Designing a minibinder against the Acetobacter inhibitor of vertebrate lysozyme

The target is the inhibitor of vertebrate lysozyme from Acetobacter: MKHILLLTGLALGLAGAATAHAESGKKQASAMDLSNYAAEVAQNPKNATAYRTMAALPDWVKTGRGTSSPTRPITISGKRYLVGHICEPHNCAQNQMDVLFAEDGKKAWGLVSTHVGKTLYQLPLGDPDEALMTALLASYHAENPDEGKP

The starting binder is: MLTKEEKKKLTKKLTKETVKILKEEGVEVDDEVLKFVKNQMRQGVKFGVPSEDAIKPVVDFLKSL

Folding the sequences together gives this model.
């Protein structure tokens, strides 16, 4: 099992919720569309079977009903995917998952990242190969920028 | 390296060992948990992860649920 460095403190300090609150307070008007968010993509009929096949536990992973962010397209080895992030409600720093959806909706892959004490454990879902694993790890680090700093 | 058959046998052994530990720790092992454990041990064997390094994260994760 791979161990990733455990440091999380500076990301929270830099994110300094108080300094970012102005952006999050921007009203998005009534046309708020969450269909590109990872939890909604996981439940979309196009992807739902593949997502359920990949995900098993815990319940927020299985159902895709965690806190999530917008997916974005990426290209890996010439193929297109959507990458997204889902985490345990009210516990995102401790329990999170990065997810890849195949463009055709037939397969999904995940990387569950959980802290137990100071130790980070990462548990792959759906048998990602090394290229997919690299992309999932890159997504994790984008969401957790202070992990792995010297 | 291990043959395909040896990897399959090791996966089965690690799955049984992990299930035993989970039951000793009071974690309910239904079919869904068992499938999750099997898949995690198979991935660990595929990547050559030492047995205790494959088992411990899975146990700790399932206990944290």
């Amino acid at each position: 099992m791979k161990h990733i460095l455990l440091l999380t403190g500076l990301a929270l300090g830099l994110a300094g919720a108080a300094t970012a609150h102005a952006e999050s307070g921007k009203k998005q008007a009534s046309a708020m569309d969450l269909s590109n968010y990872a939890a909604e993509v996981a439940q979309n009929p196009k992807n739902a079977t593949a997502y359920r096949t990949m995900a098993a536990l815990p319940d927020w992973v299985k159902t895709g009903r965690g806190t999530s962010s917008p997916t974005r397209p990426i290209t890996i080895s010439g193929k297109r995917y959507l990458v997204g992030h889902i985490c345990e409600p009210h516990n995102c720093a401790q329990n999170q998952m990065d997810v890849l959806f195949a463009e055709d909706g037939k397969k999904a892959w995940g990387l569950v990242s959980t802290h137990v004490g100071k130790t980070l454990y990462q548990l792959p879902l759906g048998d990602p190969d090394e290229a997919l694993m690299t992309a999932l790890l890159a997504s994790y680090h984008a969401e957790n920028p202070d992990e792995g700093k010297p | 390296m291990l043959t395909k058959e040896e990897k399959k046998k090791l996966t089965k052994k690690l799955t049984k060992e992990t299930v035993k530990i989970l039951k000793e720790e009071g974690v309910e092992v239904d079919d869904e948990v068992l499938k999750f454990v099997k898949n995690q041990m198979r991935q660990g064997v595929k990547f050559g992860v030492p047995s205790e390094d494959a088992i411990k994260p899975v146990v700790d994760f399932l206990k944290s649920l």

All structures and outcomes here are computed, with each design judged on its modelled interface rather than in an experiment.

1. The starting binder has no reliable modelled position on the target, so Val33, in its second helix, has no known partner. What does Val33Ile do? The design scores above the start and becomes the template, the best design so far, on which further changes are made. Ile33 only grazes the target's Leu57, but its extra carbon may help the helix settle there.

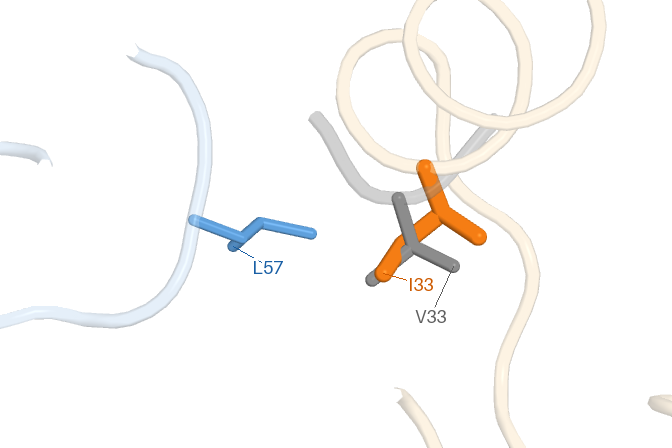
Val33Ile beside the target's Leu57, with the old side chain in gray, the new one in orange and target residues in blue. Only one of the repeated predictions is pictured each time, with dashes for its possible hydrogen bonds; the text counts only contacts that most of the models share.

2. Phe47, in the binder's second helix, rests against the target's Asp129, Glu130 and Met133. How does Phe47Gln compare? Predicted binding is weaker, and the template stays. The binder can no longer be placed with confidence, perhaps because a flexible amide covers this patch less well than a flat ring.

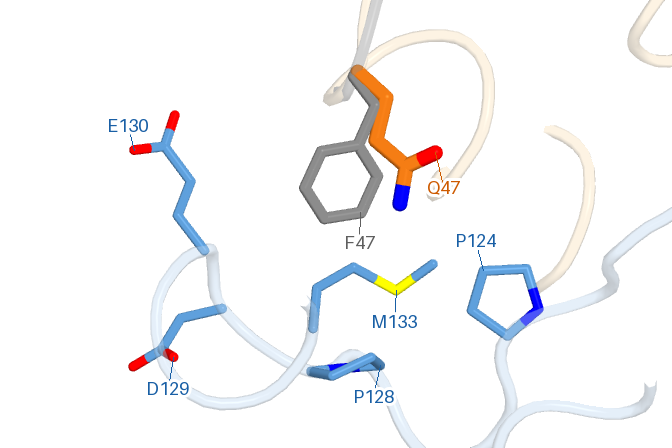
Phe47Gln laid onto the template's pose, near the target's Asp129, Glu130 and Met133.

3. Phe36, also in the second helix, lies against the target's Leu57 and Leu125. What follows from Phe36Arg? The design scores far below the template, and its position on the target becomes uncertain. The likely cost is placing a charge between leucines, which offer it no compensating partner.

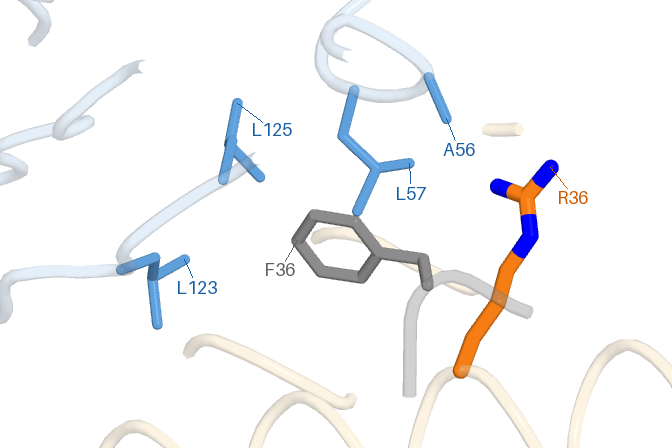
Phe36Arg with the target's Ala56, Leu57, Leu123 and Leu125.

4. The binder's Arg42, on the same helix, forms a salt bridge with the target's Asp127. What is the effect of Arg42Val? It is predicted to weaken binding, and no dependable complex emerges. Valine is short and uncharged, so it cannot replace the bridge, and its branched shape may also suit the helix less well.

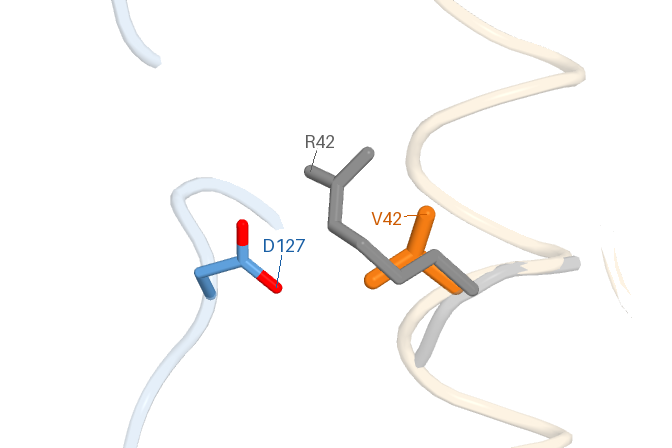
Arg42Val laid onto the template's pose, beside the target's Asp127.

5. How does Phe36Lys fare, replacing the ring that meets the target's Leu57 and Leu125? Predicted binding is much weaker, with no settled placement of the binder. Lysine is slimmer than arginine, but it too trades a broad nonpolar face for a charged tip, which this greasy patch probably accommodates poorly.

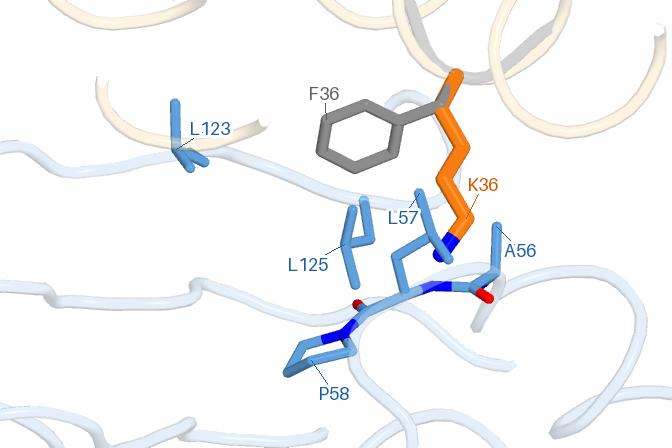
Lys36 from Phe36Lys, laid onto the template's pose among the target's Ala56, Leu57, Leu123 and Leu125.

6. Leu62, in the binder's third helix, just brushes the target's Leu57. What happens with Leu62Trp? This design falls far below the template and cannot be reliably positioned. So light a contact does not explain the loss, although the bulky ring might disturb the way the binder's own helices fit together.

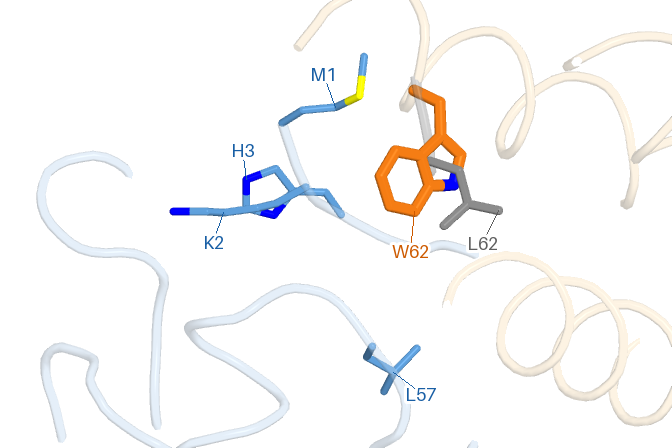
Leu62Trp with the target's Met1, Lys2, His3 and Leu57.

7. What does Phe47Asp do where the binder's ring meets the target's Asp129, Glu130 and Met133? It is predicted to weaken binding and leaves the arrangement of the complex in doubt. Like glutamine, aspartate lacks a ring, and it probably adds repulsion from the acidic target residues.

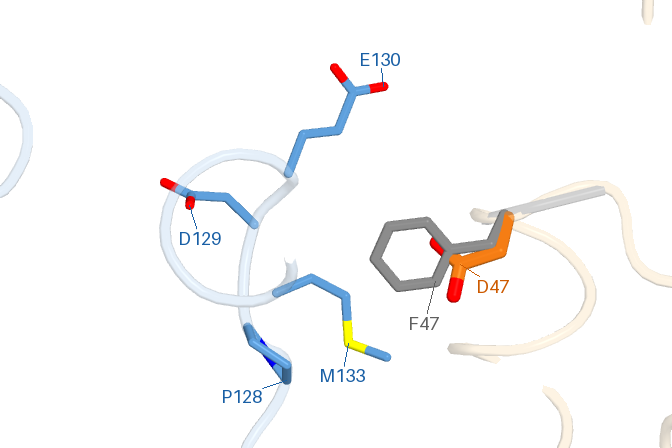
Phe47Asp laid onto the template's pose, near the target's Pro128, Asp129, Glu130 and Met133.

8. Gln40, in the binder's second helix, lies against the target's Leu123 and hydrogen-bonds to the backbone of Pro124. How does Gln40Tyr score? Below the template, and without a trustworthy placement. Tyrosine has a polar tip, but its long, rigid ring probably cannot put that tip where the glutamine amide sits.

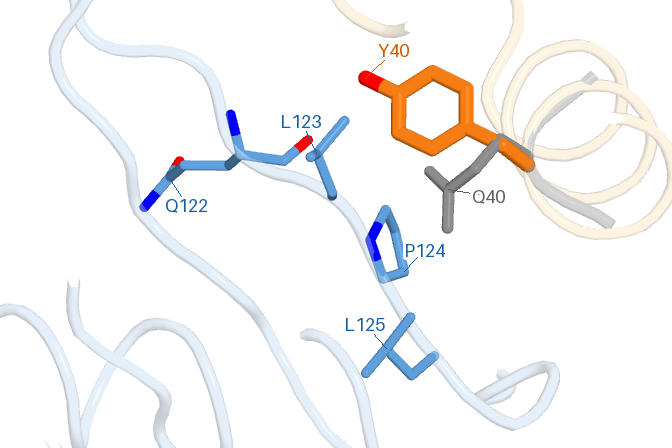
Gln40Tyr laid onto the template's pose, along the target's Gln122, Leu123, Pro124 and Leu125.

9. And Gln40Leu, at the same contact with the target's Leu123 and the Pro124 backbone? Predicted binding is weaker, and the binder's position is again unclear. Leucine is near glutamine in size but its side chain cannot hydrogen-bond. Together with the tyrosine result, this suggests that a well-placed hydrogen bond matters more here than added nonpolar surface.

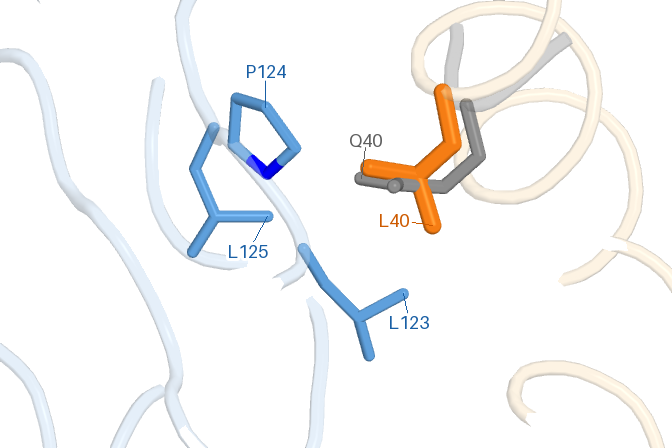
Gln40Leu laid onto the template's pose, beside the target's Leu123, Pro124 and Leu125.

10. Lys56, in the binder's third helix, makes only glancing contact with the target's Tyr121. What comes of Lys56Ser? The design scores about level with the template, which is retained. Ser56 has no consistent contact with the target, so the lysine's touch apparently contributes little.

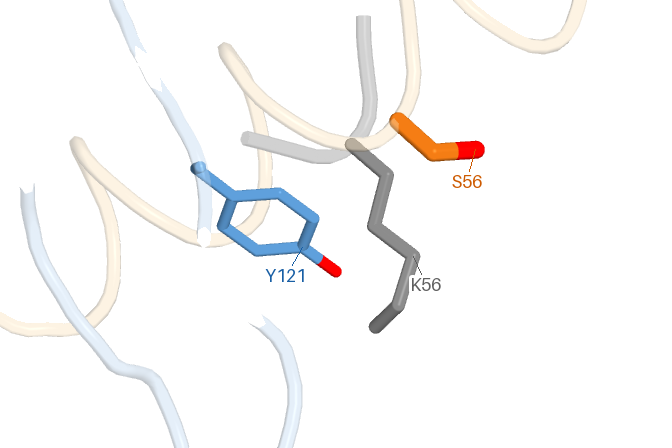
Lys56Ser beside the target's Tyr121.

11. What does Phe36Trp do to the binder's contact with the target's Leu57 and Leu125? It is predicted to weaken binding greatly, and the model finds no convincing fit. Tryptophan is aromatic and uncharged, so avoiding charge is not enough. The site seems to need a nonpolar group of about phenylalanine's size and shape.

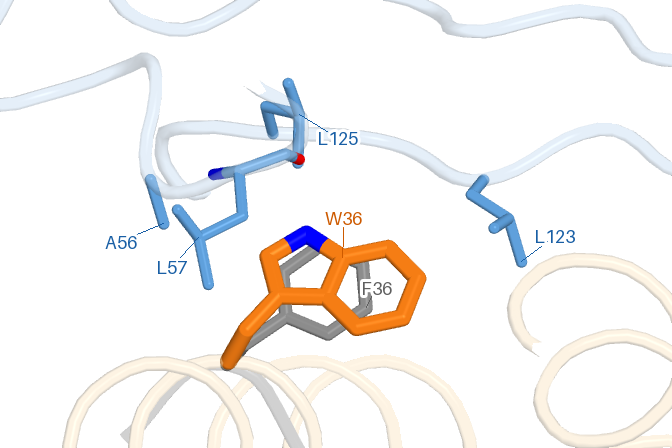
Phe36Trp with the target's Ala56, Leu57, Leu123 and Leu125.

12. Pro57, in the binder's third helix, sits against the target's Tyr121. How does Pro57Met compare? It scores far above the template and takes its place. Met57 keeps the Tyr121 contact and also reaches the target's Leu123. Elsewhere, the binder's Phe36 gains contact with the target's Ala56 and Leu123, and its Ser64 with Val116. A longer nonpolar side chain probably fills the space over the target's strand, and removing proline may also make the helix more regular.

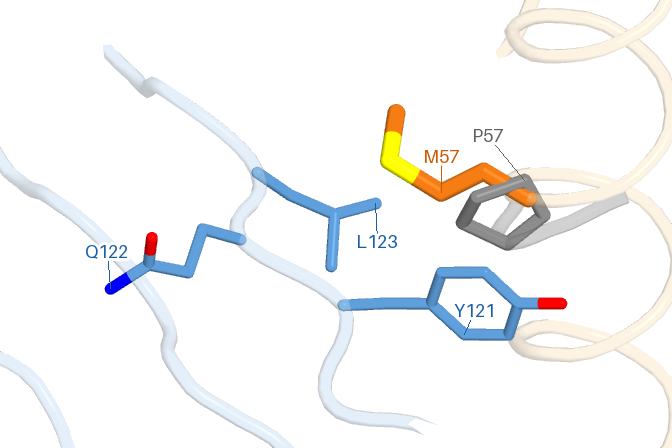
Pro57Met with the target's Tyr121, Gln122 and Leu123.

13. The binder's Met57 now spans the target's Tyr121 and Leu123. What is the result of Met57Lys? Predicted binding is weaker, so methionine stays. Lys57 holds those contacts and adds a hydrogen bond to the target's Gln122 backbone. The binder's Phe47 trades Met133 for Glu130, its Phe36 loses Ala56, and its Gln43 loses a bond to the Asp127 backbone. The new bond may not repay the cost of tucking a charge against a largely nonpolar surface.

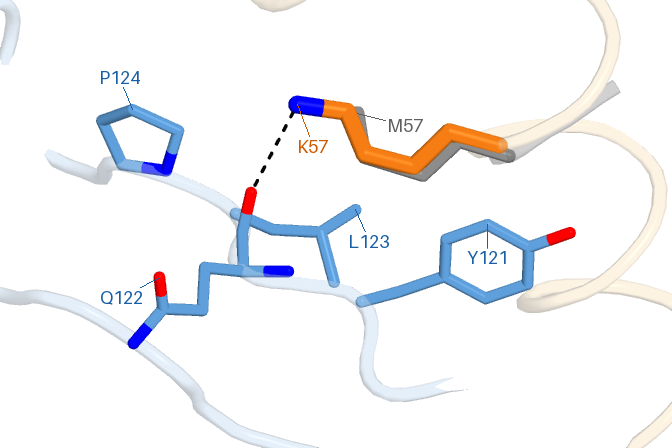
Met57Lys with the target's Tyr121, Gln122, Leu123 and Pro124.

14. How does Met57Gln do in that same spot over the target's Tyr121 and Leu123? The design scores below the template. Gln57 keeps these contacts and bonds to the target's Gln122 backbone, while the binder's Phe47 picks up Glu130. Since a neutral amide falls short as lysine does, the position appears to favor nonpolar character as well as reach.

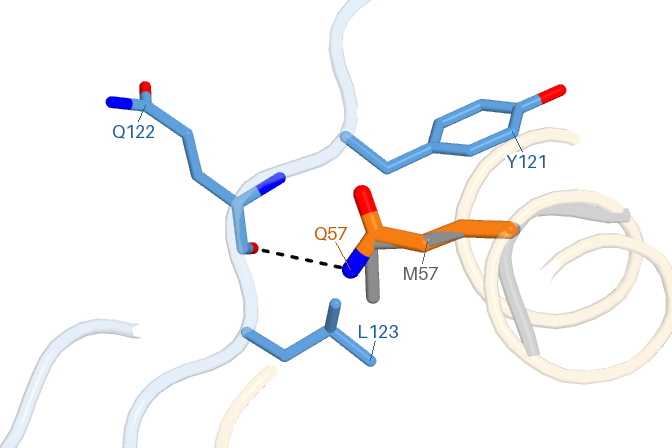
Met57Gln with the target's Tyr121, Gln122 and Leu123.

15. Asp60, in the binder's third helix, both rests on the target's Tyr121 and hydrogen-bonds to it. What does Asp60Pro bring? Predicted binding is far weaker. Pro60 still touches Tyr121 but the hydrogen bond is gone, and new contacts from the binder's Glu32 to Leu57 and its Phe61 to Val112 do not compensate. Proline may also distort the helix, and this design cannot separate that effect from the lost bond.

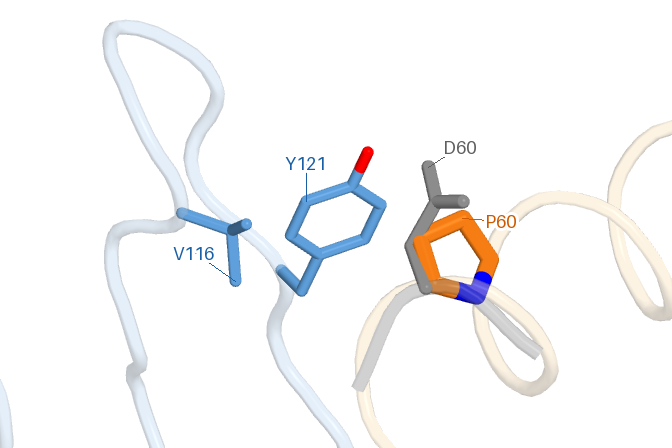
Asp60Pro with the target's Val116 and Tyr121.

16. Asn39, in the binder's second helix, has no lasting contact with the target. What happens with Asn39His? The change is predicted to strengthen binding, and this design becomes the template. His39 hydrogen-bonds to the target's Pro124 backbone and leans on Asp127. The binder's Gln43 gives up its bonds to the Pro124 and Asp127 backbones and its close fit against Asp127, bonding to that side chain instead. The binder's Glu32 comes against the target's Leu57 and near the like-charged Asp59. The gain plausibly comes from a ring that can reach this loop and bond to it.

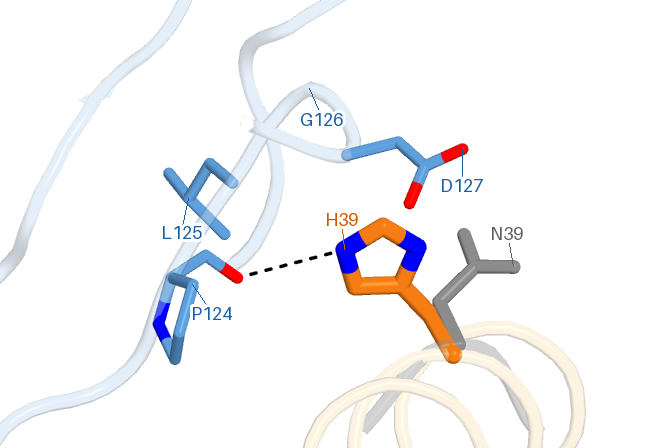
Asn39His with the target's Pro124, Leu125, Gly126 and Asp127.

17. In this template, the binder's Phe47 lies against the target's Asp129, Glu130 and Met133. How does Phe47His fare? Predicted binding is essentially unchanged, and phenylalanine is kept. His47 still meets Asp129 and Met133, loses Glu130 and hydrogen-bonds to the target's Pro128 backbone. A flat ring may be what matters here, even a polar one, although glutamine and aspartate were tried on an earlier template.

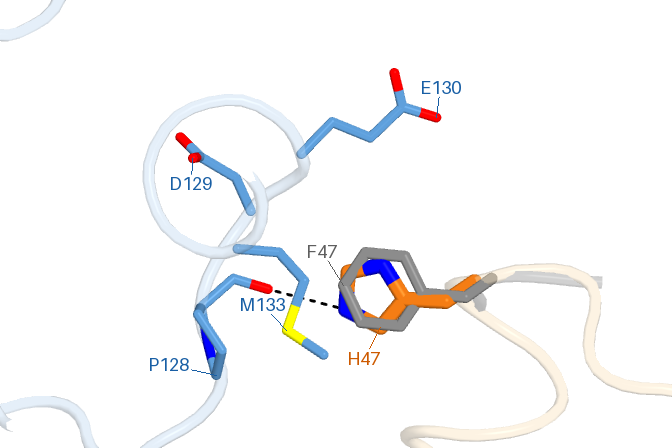
Phe47His with the target's Pro128, Asp129, Glu130 and Met133.

18. What does Lys56Ile do where the binder's lysine skims the target's Tyr121? The design scores about the same as the template and is not carried forward. Ile56 touches Tyr121 just as lightly. With serine also making little difference, the position seems too peripheral for its chemistry to count for much.

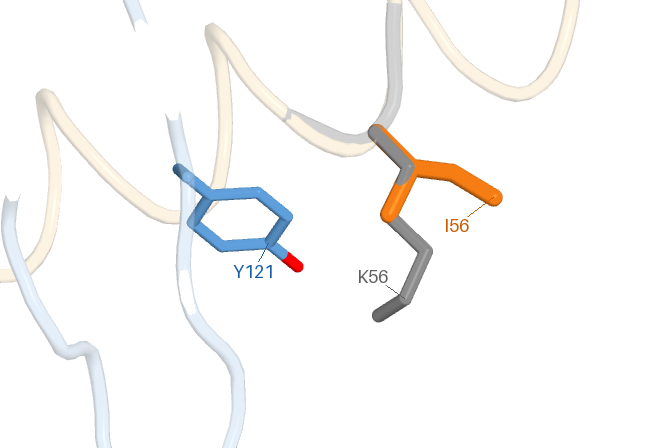
Lys56Ile beside the target's Tyr121.

19. Glu32, in the binder's second helix, rests on the target's Leu57, forms a salt bridge with its Lys62 and sits near its like-charged Asp59. What is the effect of Glu32Lys? It scores below the template. Lys32 stays on Leu57 and bridges to Asp59, but now faces the positive Lys62. The binder's Phe61 and Leu65 also lose Leu57, and its Lys46 loses a bond to the Asp127 backbone. Reversing the charge exchanges one repulsion for another, so these wider losses may account for the drop.

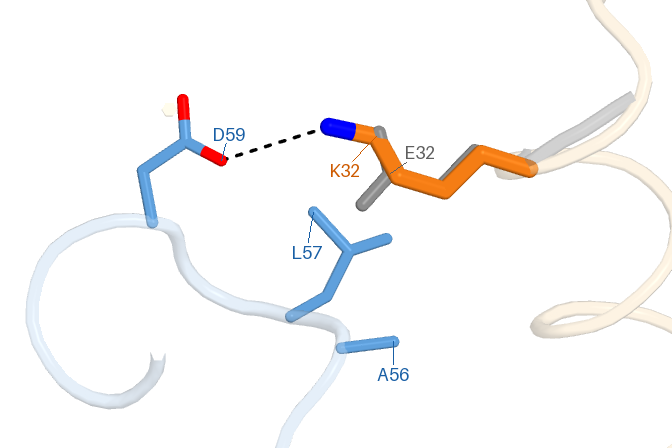
Glu32Lys near the target's Ala56, Leu57 and Asp59, with the old binder laid onto the new pose.

The best design overall is design 16, which carries Val33Ile + Asn39His + Pro57Met. It scores far above the start and has a confidently predicted interface.

Its sequence is: MLTKEEKKKLTKKLTKETVKILKEEGVEVDDEILKFVKHQMRQGVKFGVPSEDAIKMVVDFLKSL

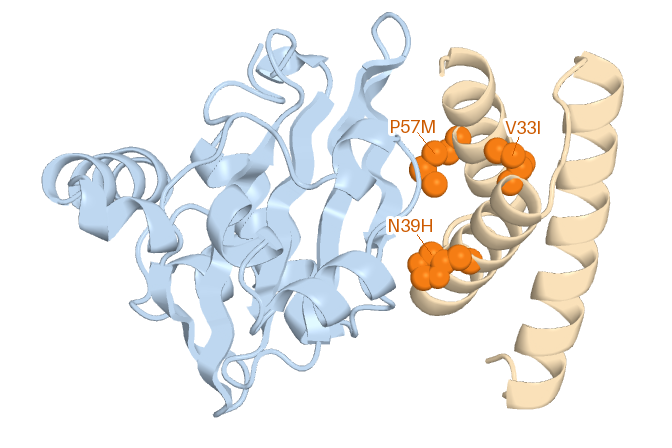
The whole final complex, with the target in pale blue, the binder in pale orange and the side chains that differ from the start as orange spheres.

The predictions favor a binder that covers the target's Leu57, Tyr121 and Leu123 with well-fitted nonpolar side chains. Binder position 36 wants phenylalanine, and position 57 a long nonpolar residue such as methionine. Isoleucine is preferred to valine at 33. The binder's Phe61, Ser64 and Leu65 extend this surface in the model, though none is tested by a change.

Along the target's loop around Asp127, the predictions favor precisely placed polar groups: the binder's His39 and Gln40 for the Pro124 backbone, and Arg42 for Asp127, which the untested Gln43 and Lys46 also engage. Binder position 47 does best with a ring, phenylalanine or histidine, against the target's Asp129 and Met133. The binder's Asp60 is worth keeping for Tyr121, and its Glu32 for the target's Lys62, while position 56 is tolerant.

The binder changes to avoid, by these predictions, are a positive charge or a larger ring at 36, tryptophan at 62 and proline at 57 or 60. Smaller penalties follow polar tips at 57, glutamine or aspartate at 47, valine at 42, leucine or tyrosine at 40, and lysine at 32. A new hydrogen bond or salt bridge does not by itself improve predicted binding, and has to be weighed against what the old side chain provides and what shifts elsewhere.